Researcher: A phenylalanine on one helix of the target meets side chains from two helices of our starting minibinder. The target is ModC, the ATP-binding protein of a molybdenum transporter, from Cyclobacteriaceae.

Target: MIELSLKKALAGAEGKIALDISCQIQSGELVGLYGPSGAGKSSVLRMIAGLMRPDHGILAVGNETWIDTENKFFLKPEKRNIGMIFQEYSIFPNLTVYENLVFALDKGQDKSFVDELLNSIGMEKMAGQSPMKLSGGQKQRVALARAMVRKPKILLLDEPLSALDMEMRRNLQEYIVKFHREYGLTTLLVSHDASEISRMAQRVLVLENGQFSFDGKPESFFKTS

Starting binder: MTLEEIMEILDKVVAKGVHSGKTKKEIAKEVKKILKENKVEKEEMAFIYEFMGGEPFEELLNQ

This is the structural model for those sequences.
């Protein structure tokens, strides 16, 4: 379970945003974070990942406190064990597919899980290939596998589909849902695309004016589509 | 320096280090040097590097 209550002043190209967000996310949920560009969606993910500090608040994950600003506590990012996919940067193009996954292993971790992940994304025979020979969809499947290498319980996806054509988007959506179910993940998907949220998520949090303006089923929010 | 240019440099450093048998810690020292030489936004670089499997951000800044 993720429990958060966070405040953060953001300065962006479109002006200042005062984030003041609170929610609880149960283990095993696939939750969409929806809103316009510049609404602070990526900042929410960064605060959960430990790459941005809130000005004020609490973040608890399971039985662990990750952020408690009143007590000046901030769990280091490397101790959070989160899998994350970035919108624009997924893999090292000058490492092979296999090398990208091995690079992401923890010290002393068994390499045999890399082979399992490659099989799960249908790329076992491409382990020795350069990412420069892969389609955009294949690159993102490798990025998804890389995000899973350290066996996280939480998967954070920052617009993972935005650079893909329609067929590649549908294919990657299926892999994300497969990994979510297979590994028992709690997944937070940032998107500005209502159809992606409706297709993939059980619940949507809508970020507007620095607050969650809606929290419920996607069909309840997107009913006019 | 654009984020794309930063990523190209980071990728080159990481690939060279991996293929020459350097440890992730040795590679991190070279990344830290590049951050200092180019006055790059440290949070953005460390964020991307760390989630691609590199060394934790705090170790890069404290070395």
């Amino acid at each position: 379970m993720i429990e958060l209550s966070l405040k953060k002043a953001l300065a962006g190209a479109e002006g200042k945003i005062a984030l003041d967000i609170s929610c609880q996310i149960q283990s095993g949920e696939l939750v969409g974070l929806y809103g316009p560009s510049g609404a602070g969606k990526s900042s929410v993910l960064r605060m959960i990942a430990g790459l941005m500090r809130p000005d004020h608040g609490i973040l608890a994950v399971g039985n662990e406190t990750w952020i408690d600003t009143e007590n000046k506590f901030f769990l280091k990012p490397e101790k959070r064990n989160i899998g994350m996919i970035f919108q624009e940067y997924s893999i090292f193009p000058n490492l092979t597919v296999y090398e990208n996954l091995v690079f992401a292993l923890d010290k002393g971790q068994d390499k045999s899980f890399v082979d399992e992940l490659l099989n799960s994304i249908g790329m076992e025979k491409m382990a020795g290939q350069s990412p420069m020979k892969l389609s955009g969809g294949q690159k993102q499947r490798v990025a998804l596998a890389r995000a899973m290498v350290r066996k996280p319980k939480i998967l954070l996806l920052d617009e993972p589909l935005s650079a893909l054509d329609m067929e590649m988007r549908r294919n990657l959506q299926e892999y994300i849902v497969k990994f979510h179910r297979e590994y028992g993940l709690t997944t937070l998907l940032v998107s500005h695309d209502a159809s992606e949220i409706s297709r993939m998520a059980q619940r949507v949090l809508v970020l507007e004016n620095g607050q969650f303006s809606f929290d419920g089923k996607p069909e309840s929010f997107f009913k006019t589509s | 320096m654009t984020l794309e240019e930063i990523m190209e440099i980071l990728d080159k450093v990481v690939a060279k280090g991996v293929h020459s048998g350097k440890t992730k810690k040795e590679i991190a020292k070279e990344v830290k040097k590049i951050l200092k030489e180019n006055k790059v936004e440290k949070e953005e670089m460390a964020f991307i590097y760390e989630f691609m499997g590199g060394e934790p951000f705090e170790e890069l800044l404290n070395q």

Modeller: That residue is the target's F103, beside the binder's V14, V18 and K24. All structures and binding changes here are computed predictions, not laboratory measurements.

Researcher: Is predicted binding diminished in the binder's N62S variant?

Modeller: No, it is enhanced. N62, in helix 4, has no lasting target contact, whereas serine lies against the target's K76 and hydrogen-bonds to its E78. The shorter side chain probably places a donor where the carboxylate can use it. This becomes the current lead.

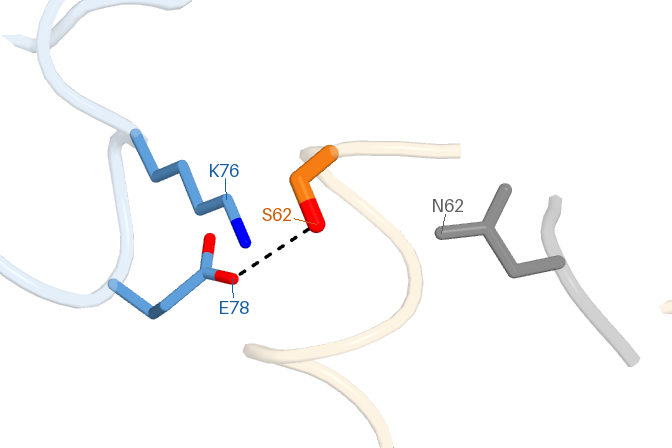
N62S beside target K76 and E78, with the old side chain gray, the new one orange and target residues blue. The close-ups each come from a single predicted structure, whose polar contacts are dashed; some don't hold up in repeat predictions, and the text doesn't count them.

Researcher: Is this binder improved by F47E?

Modeller: It appears not; predicted binding worsens. F47, in helix 3, rests against the target's F86 and Y89, while glutamate finds no stable partner. Losing that aromatic packing likely outweighs a new contact between binder Y49 and target L51.

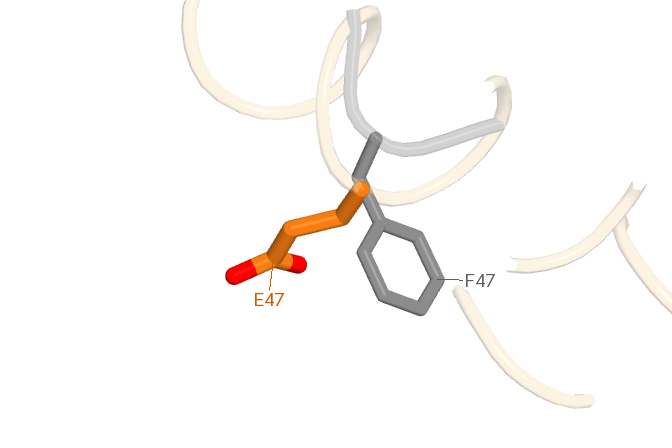
F47E, with no target residue near enough to be drawn.

Researcher: Is complex formation favoured or disfavoured by A46R with E55D?

Modeller: Strongly disfavoured, in the prediction. Binder A46 only grazes target L51, and arginine there approaches the target's R53, a potential repulsion. In helix 4, position 55 loses its backbone hydrogen bond to target D106. Either substitution could be responsible.

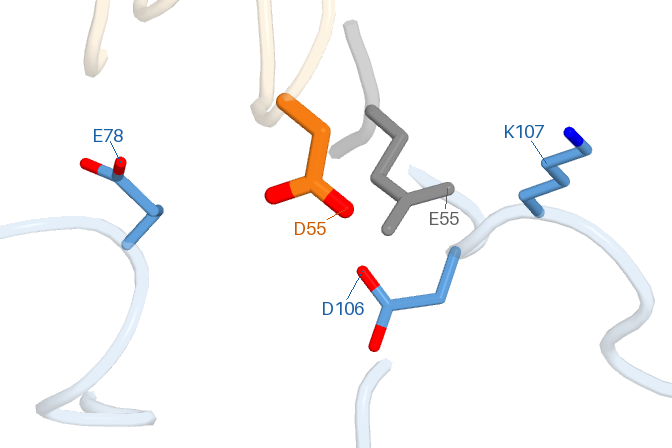
E55D near target E78, D106 and K107.

Researcher: Identify the impact of E50M on binding strength.

Modeller: Predicted strength is essentially unaffected. Glutamate and methionine both lie against the target's L51 and F86, so the greasier side chain in helix 3 finds no new partner. The current lead keeps E50.

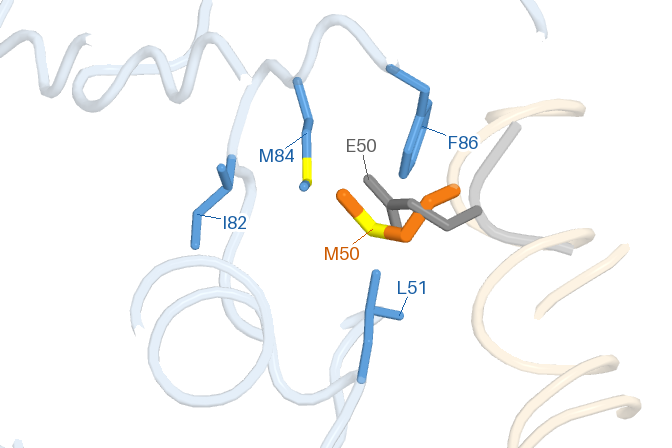
E50M among target L51, I82, M84 and F86.

Researcher: Describe the change in predicted affinity from A15G with H19F.

Modeller: It falls sharply. In helix 1, glycine loosens alanine's contact with target N94 and may destabilise the helix. Phenylalanine cannot replace histidine's hydrogen bond to target E99. Binder I27 also leaves target F103.

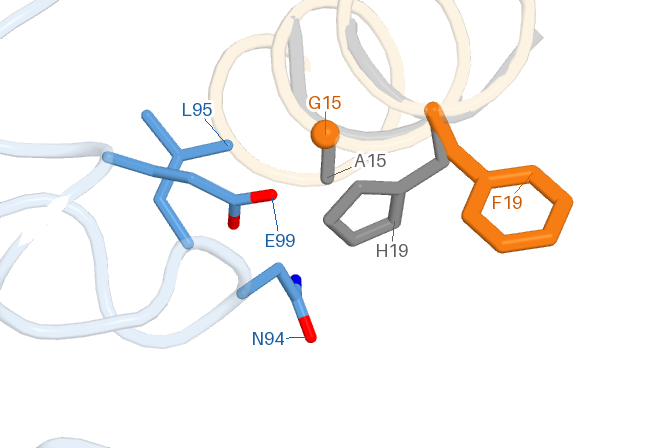
A15G and H19F near target N94, L95 and E99.

Researcher: Would the A15W, F51Y, E55V variant outcompete the current lead?

Modeller: No, it is predicted to lose heavily. Tryptophan gains a hydrogen bond to the backbone of target N94, and valine swaps the bond to target D106 for contacts with A104 and R150. But F51, in helix 3, nestles among the target's F86, Y89, S90, I91 and F92, with a backbone hydrogen bond to R146, while tyrosine merely brushes S90. The hydroxyl may not fit this largely nonpolar pocket, though F51Y is not isolated.

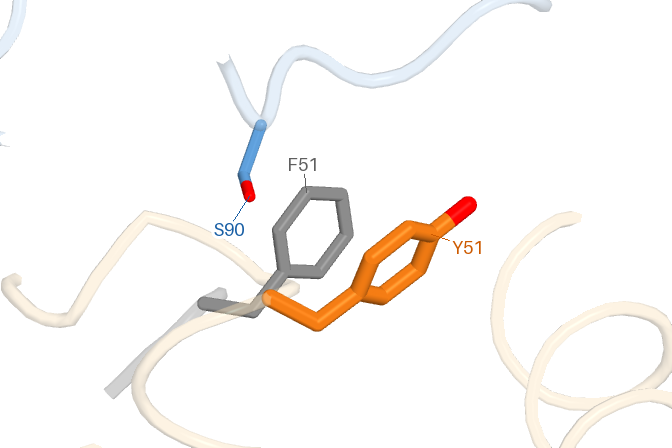
F51Y beside target S90.

Researcher: Is predicted binding diminished in the H19Y, E59Y variant?

Modeller: Yes, greatly. In the current lead, H19 hydrogen-bonds to target E99 and E59 skims target E78. The variant has no reliably placed complex, so its contacts cannot explain the loss.

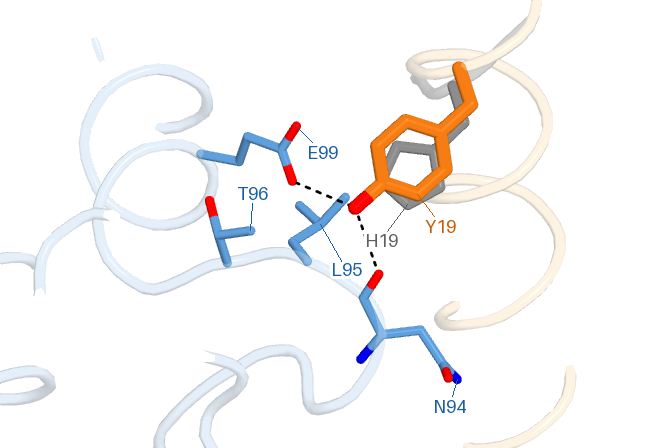
H19Y with target N94, L95, T96 and E99.

Researcher: Is the binder improved by L3I with G54D?

Modeller: It appears not; predicted binding worsens greatly. Isoleucine keeps leucine's contact with target Y89. Loop residue G54 lightly meets the target's A104, L105, D106 and R150, and aspartate retains only a faint contact with R150. The loop may need glycine's flexibility, or dislike an acid near D106.

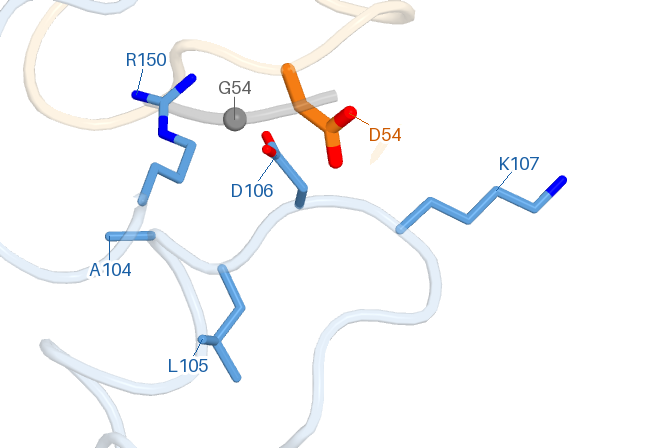
G54D near target A104, L105, D106 and R150.

Researcher: Do K24F, F57M and E58Q together favour or disfavour complex formation?

Modeller: The prediction strongly disfavours it. K24, in helix 2, hydrogen-bonds to the target backbone at F103 and L105; phenylalanine contacts V102 and F103 but cannot donate those bonds. Position 57 leaves target F103 for E78, and glutamine trades E58's salt bridge with target R150 for a hydrogen bond to D106. Any of these could contribute.

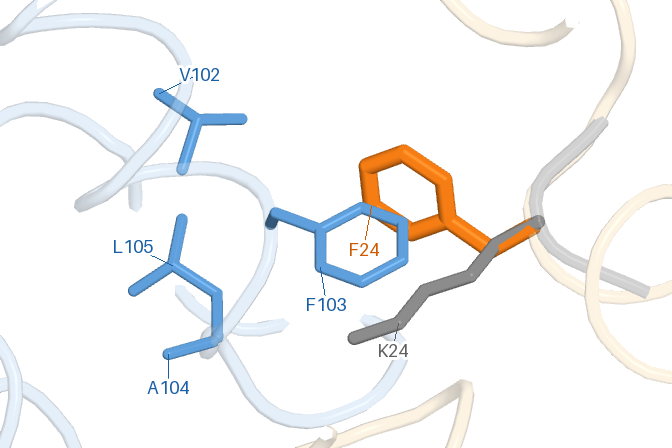
K24F beside target V102, F103, A104 and L105.

Researcher: Identify the impact of L3F, E4Q and L61R.

Modeller: Predicted binding strength is about the same. Position 3 moves from target Y89 to E88, and position 4 loses its backbone hydrogen bond to Y89. Arginine keeps leucine's contact with target P77 and adds E78, but nears the positive R150. Gains and losses may cancel, and the current lead stays.

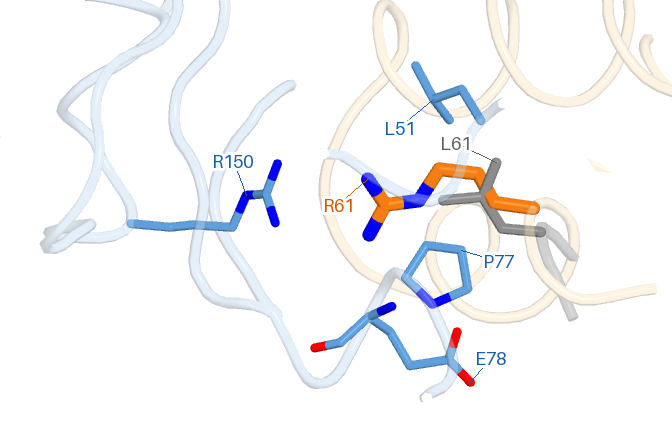
L61R near target L51, P77, E78 and R150.

Researcher: How does predicted affinity change with G54Y?

Modeller: It falls. Tyrosine reaches the target's P77 and E78, away from glycine's neighbours around D106. Meanwhile binder F57, E58 and L61 lose contacts with target F103, E78 and P77, respectively, suggesting that the ring displaces helix 4.

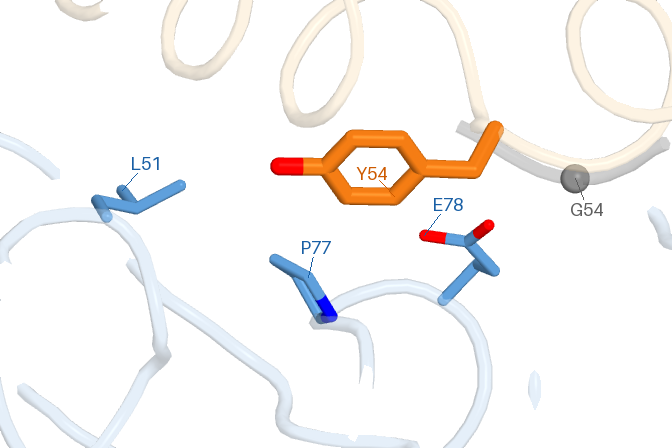
G54Y near target L51, P77 and E78.

Researcher: Would the A46G, E55A variant outcompete the current lead?

Modeller: No, it is predicted to lose. Position 46 still only grazes target L51, and A55 lacks the backbone hydrogen bond to target D106. Alanine has the same backbone groups, so a local shift seems likely; glycine may also weaken helix 3.

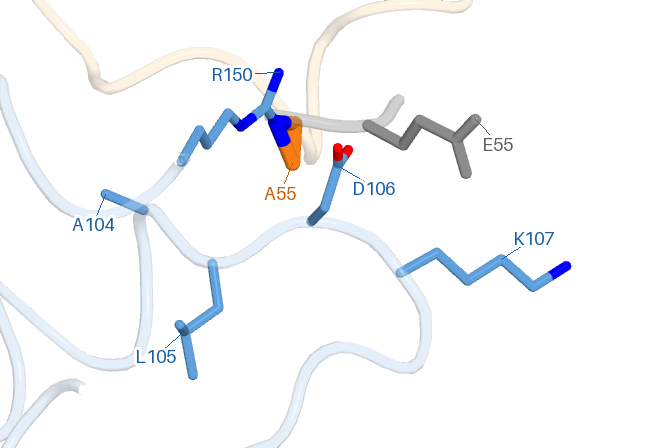
E55A near target A104, L105, D106 and R150.

Researcher: Is predicted binding diminished in the M45Q, E50M, G53Q variant?

Modeller: No, it is enhanced. Position 45 has no stable target contact either way, and position 50 keeps target L51 and F86. In the loop, Q53 settles against the target's A104 and R146, which glycine only skims, although binder D11 loses target N94. Since E50M alone changes little, glutamine filling space at 53 is a plausible but unisolated cause. All three substitutions enter the current lead.

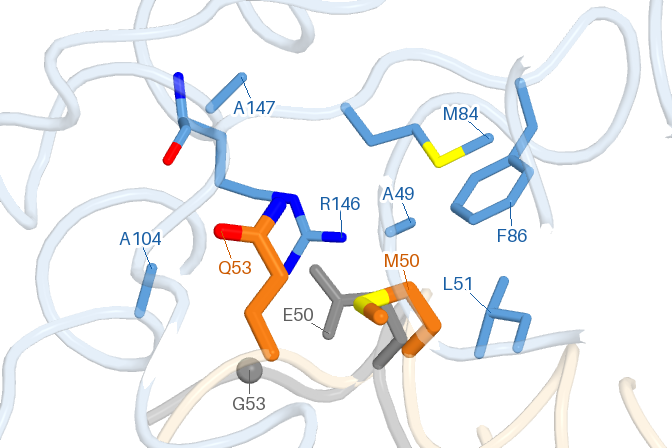
E50M and G53Q with target L51, F86, A104 and R146.

Researcher: Is this binder improved by I27A with L61V?

Modeller: It appears not; predicted binding is far worse. Alanine in helix 2 no longer reaches target F103, and valine gives up leucine's contacts with target L51 and P77. Binder E58 also loses its salt bridge to target R150, and S62 its bond to target E78. Both smaller side chains probably leave gaps.

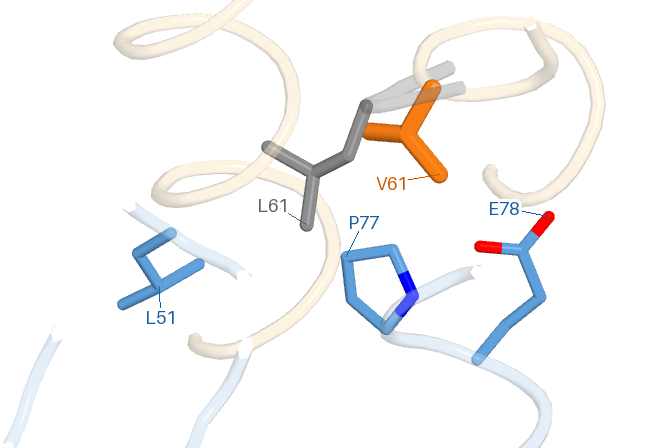
L61V near target L51, P77 and E78.

Researcher: Is complex formation favoured or disfavoured by V18G with F47D?

Modeller: It is predicted to be strongly disfavoured. Glycine removes V18's nonpolar contacts with target L95 and F103. Aspartate keeps target F86, loses Y89 and forms a salt bridge with target R46, which apparently cannot offset the combined losses.

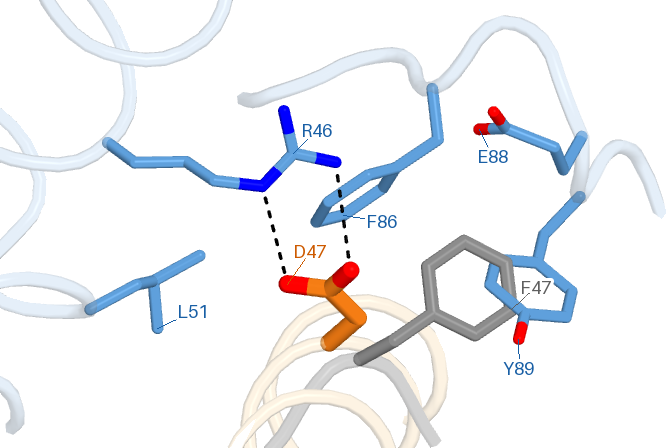
F47D near target R46, F86, E88 and Y89.

Researcher: Identify the impact of F47E with E58D.

Modeller: Predicted binding strength increases, and both join the current lead. E47 now forms a salt bridge with target R46 and retains F86, despite the nearby acidic E88, while binder I48 takes over target Y89. D58 keeps target E78 and the R150 salt bridge, though it nears the acidic D106. F47E alone does worse in the earlier background, so its value seems to depend on E58D or the intervening substitutions.

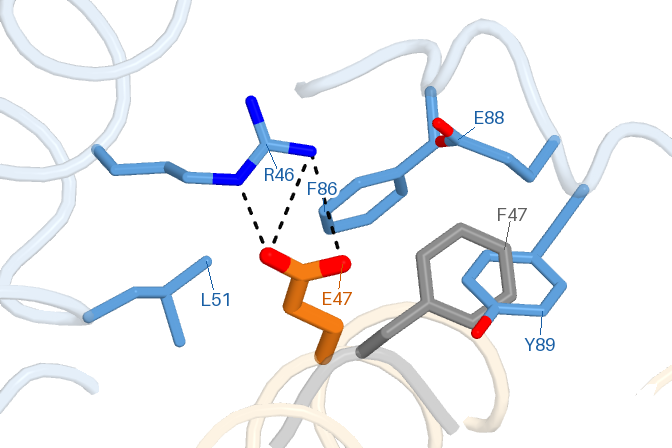
F47E near target R46, F86, E88 and Y89.

Researcher: Describe the change in predicted affinity from A15T, E44Y and F57M.

Modeller: It falls steeply. Threonine keeps target N94 and adds L95, but tyrosine loses E44's hydrogen bond to target Y89, and M57 again leaves target F103 for E78. Binder I48 and M52 also lose target Y89 and F92, respectively. No single substitution can be blamed.

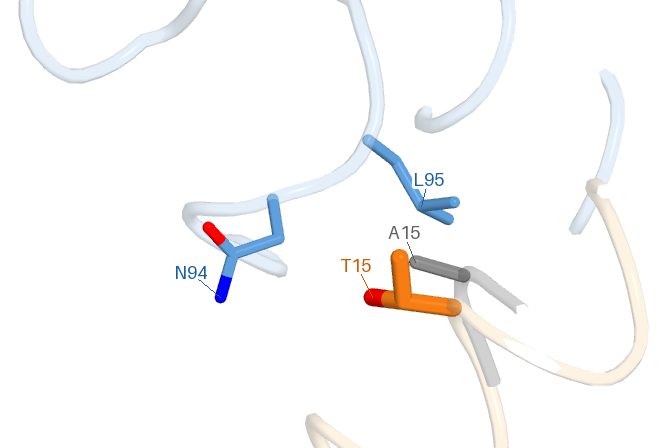
A15T beside target N94 and L95.

Researcher: Which design is best overall?

Modeller: The one carrying M45Q, F47E, E50M, G53Q, E58D and N62S. Its predicted binding is far better than the starting binder's, with a confidently modelled interface.

Final binder: MTLEEIMEILDKVVAKGVHSGKTKKEIAKEVKKILKENKVEKEEQAEIYMFMQGEPFDELLSQ

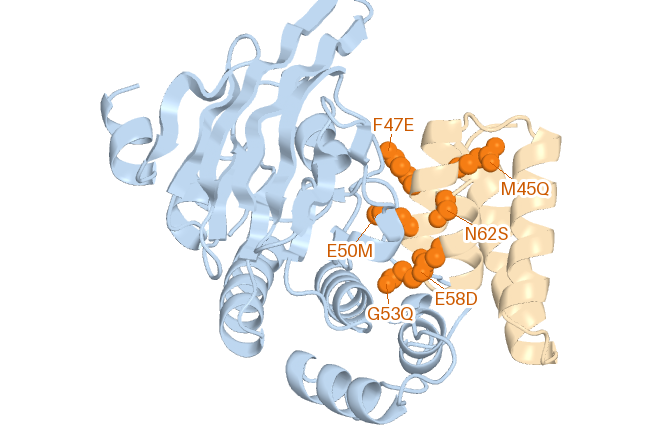
The final complex, with the target pale blue, the binder pale orange and side chains that differ from the start as orange spheres.

Researcher: What does this target want from a binder?

Modeller: The predictions favour nonpolar cover for its aromatic residues: binder V14, V18, I27 and F57 around target F103, F51 and M52 in the patch spanning target F86 to F92, and M7 and I48 against target Y89.

They also favour well-placed polar partners: binder H19 for target E99, K24 for the backbone at F103 and L105, E44 for Y89, Q53 near R146, and S62 for E78. Acids at binder 47 and 58 meet target R46 and R150, though the first depends on context.

Variants that shrink the side chains around target F103, put aromatic rings in place of binder H19 or K24, or replace binder A15, F51, G54 or E55 all fare worse. Most of that evidence comes from combined substitutions, but the predictions favour leaving those positions alone.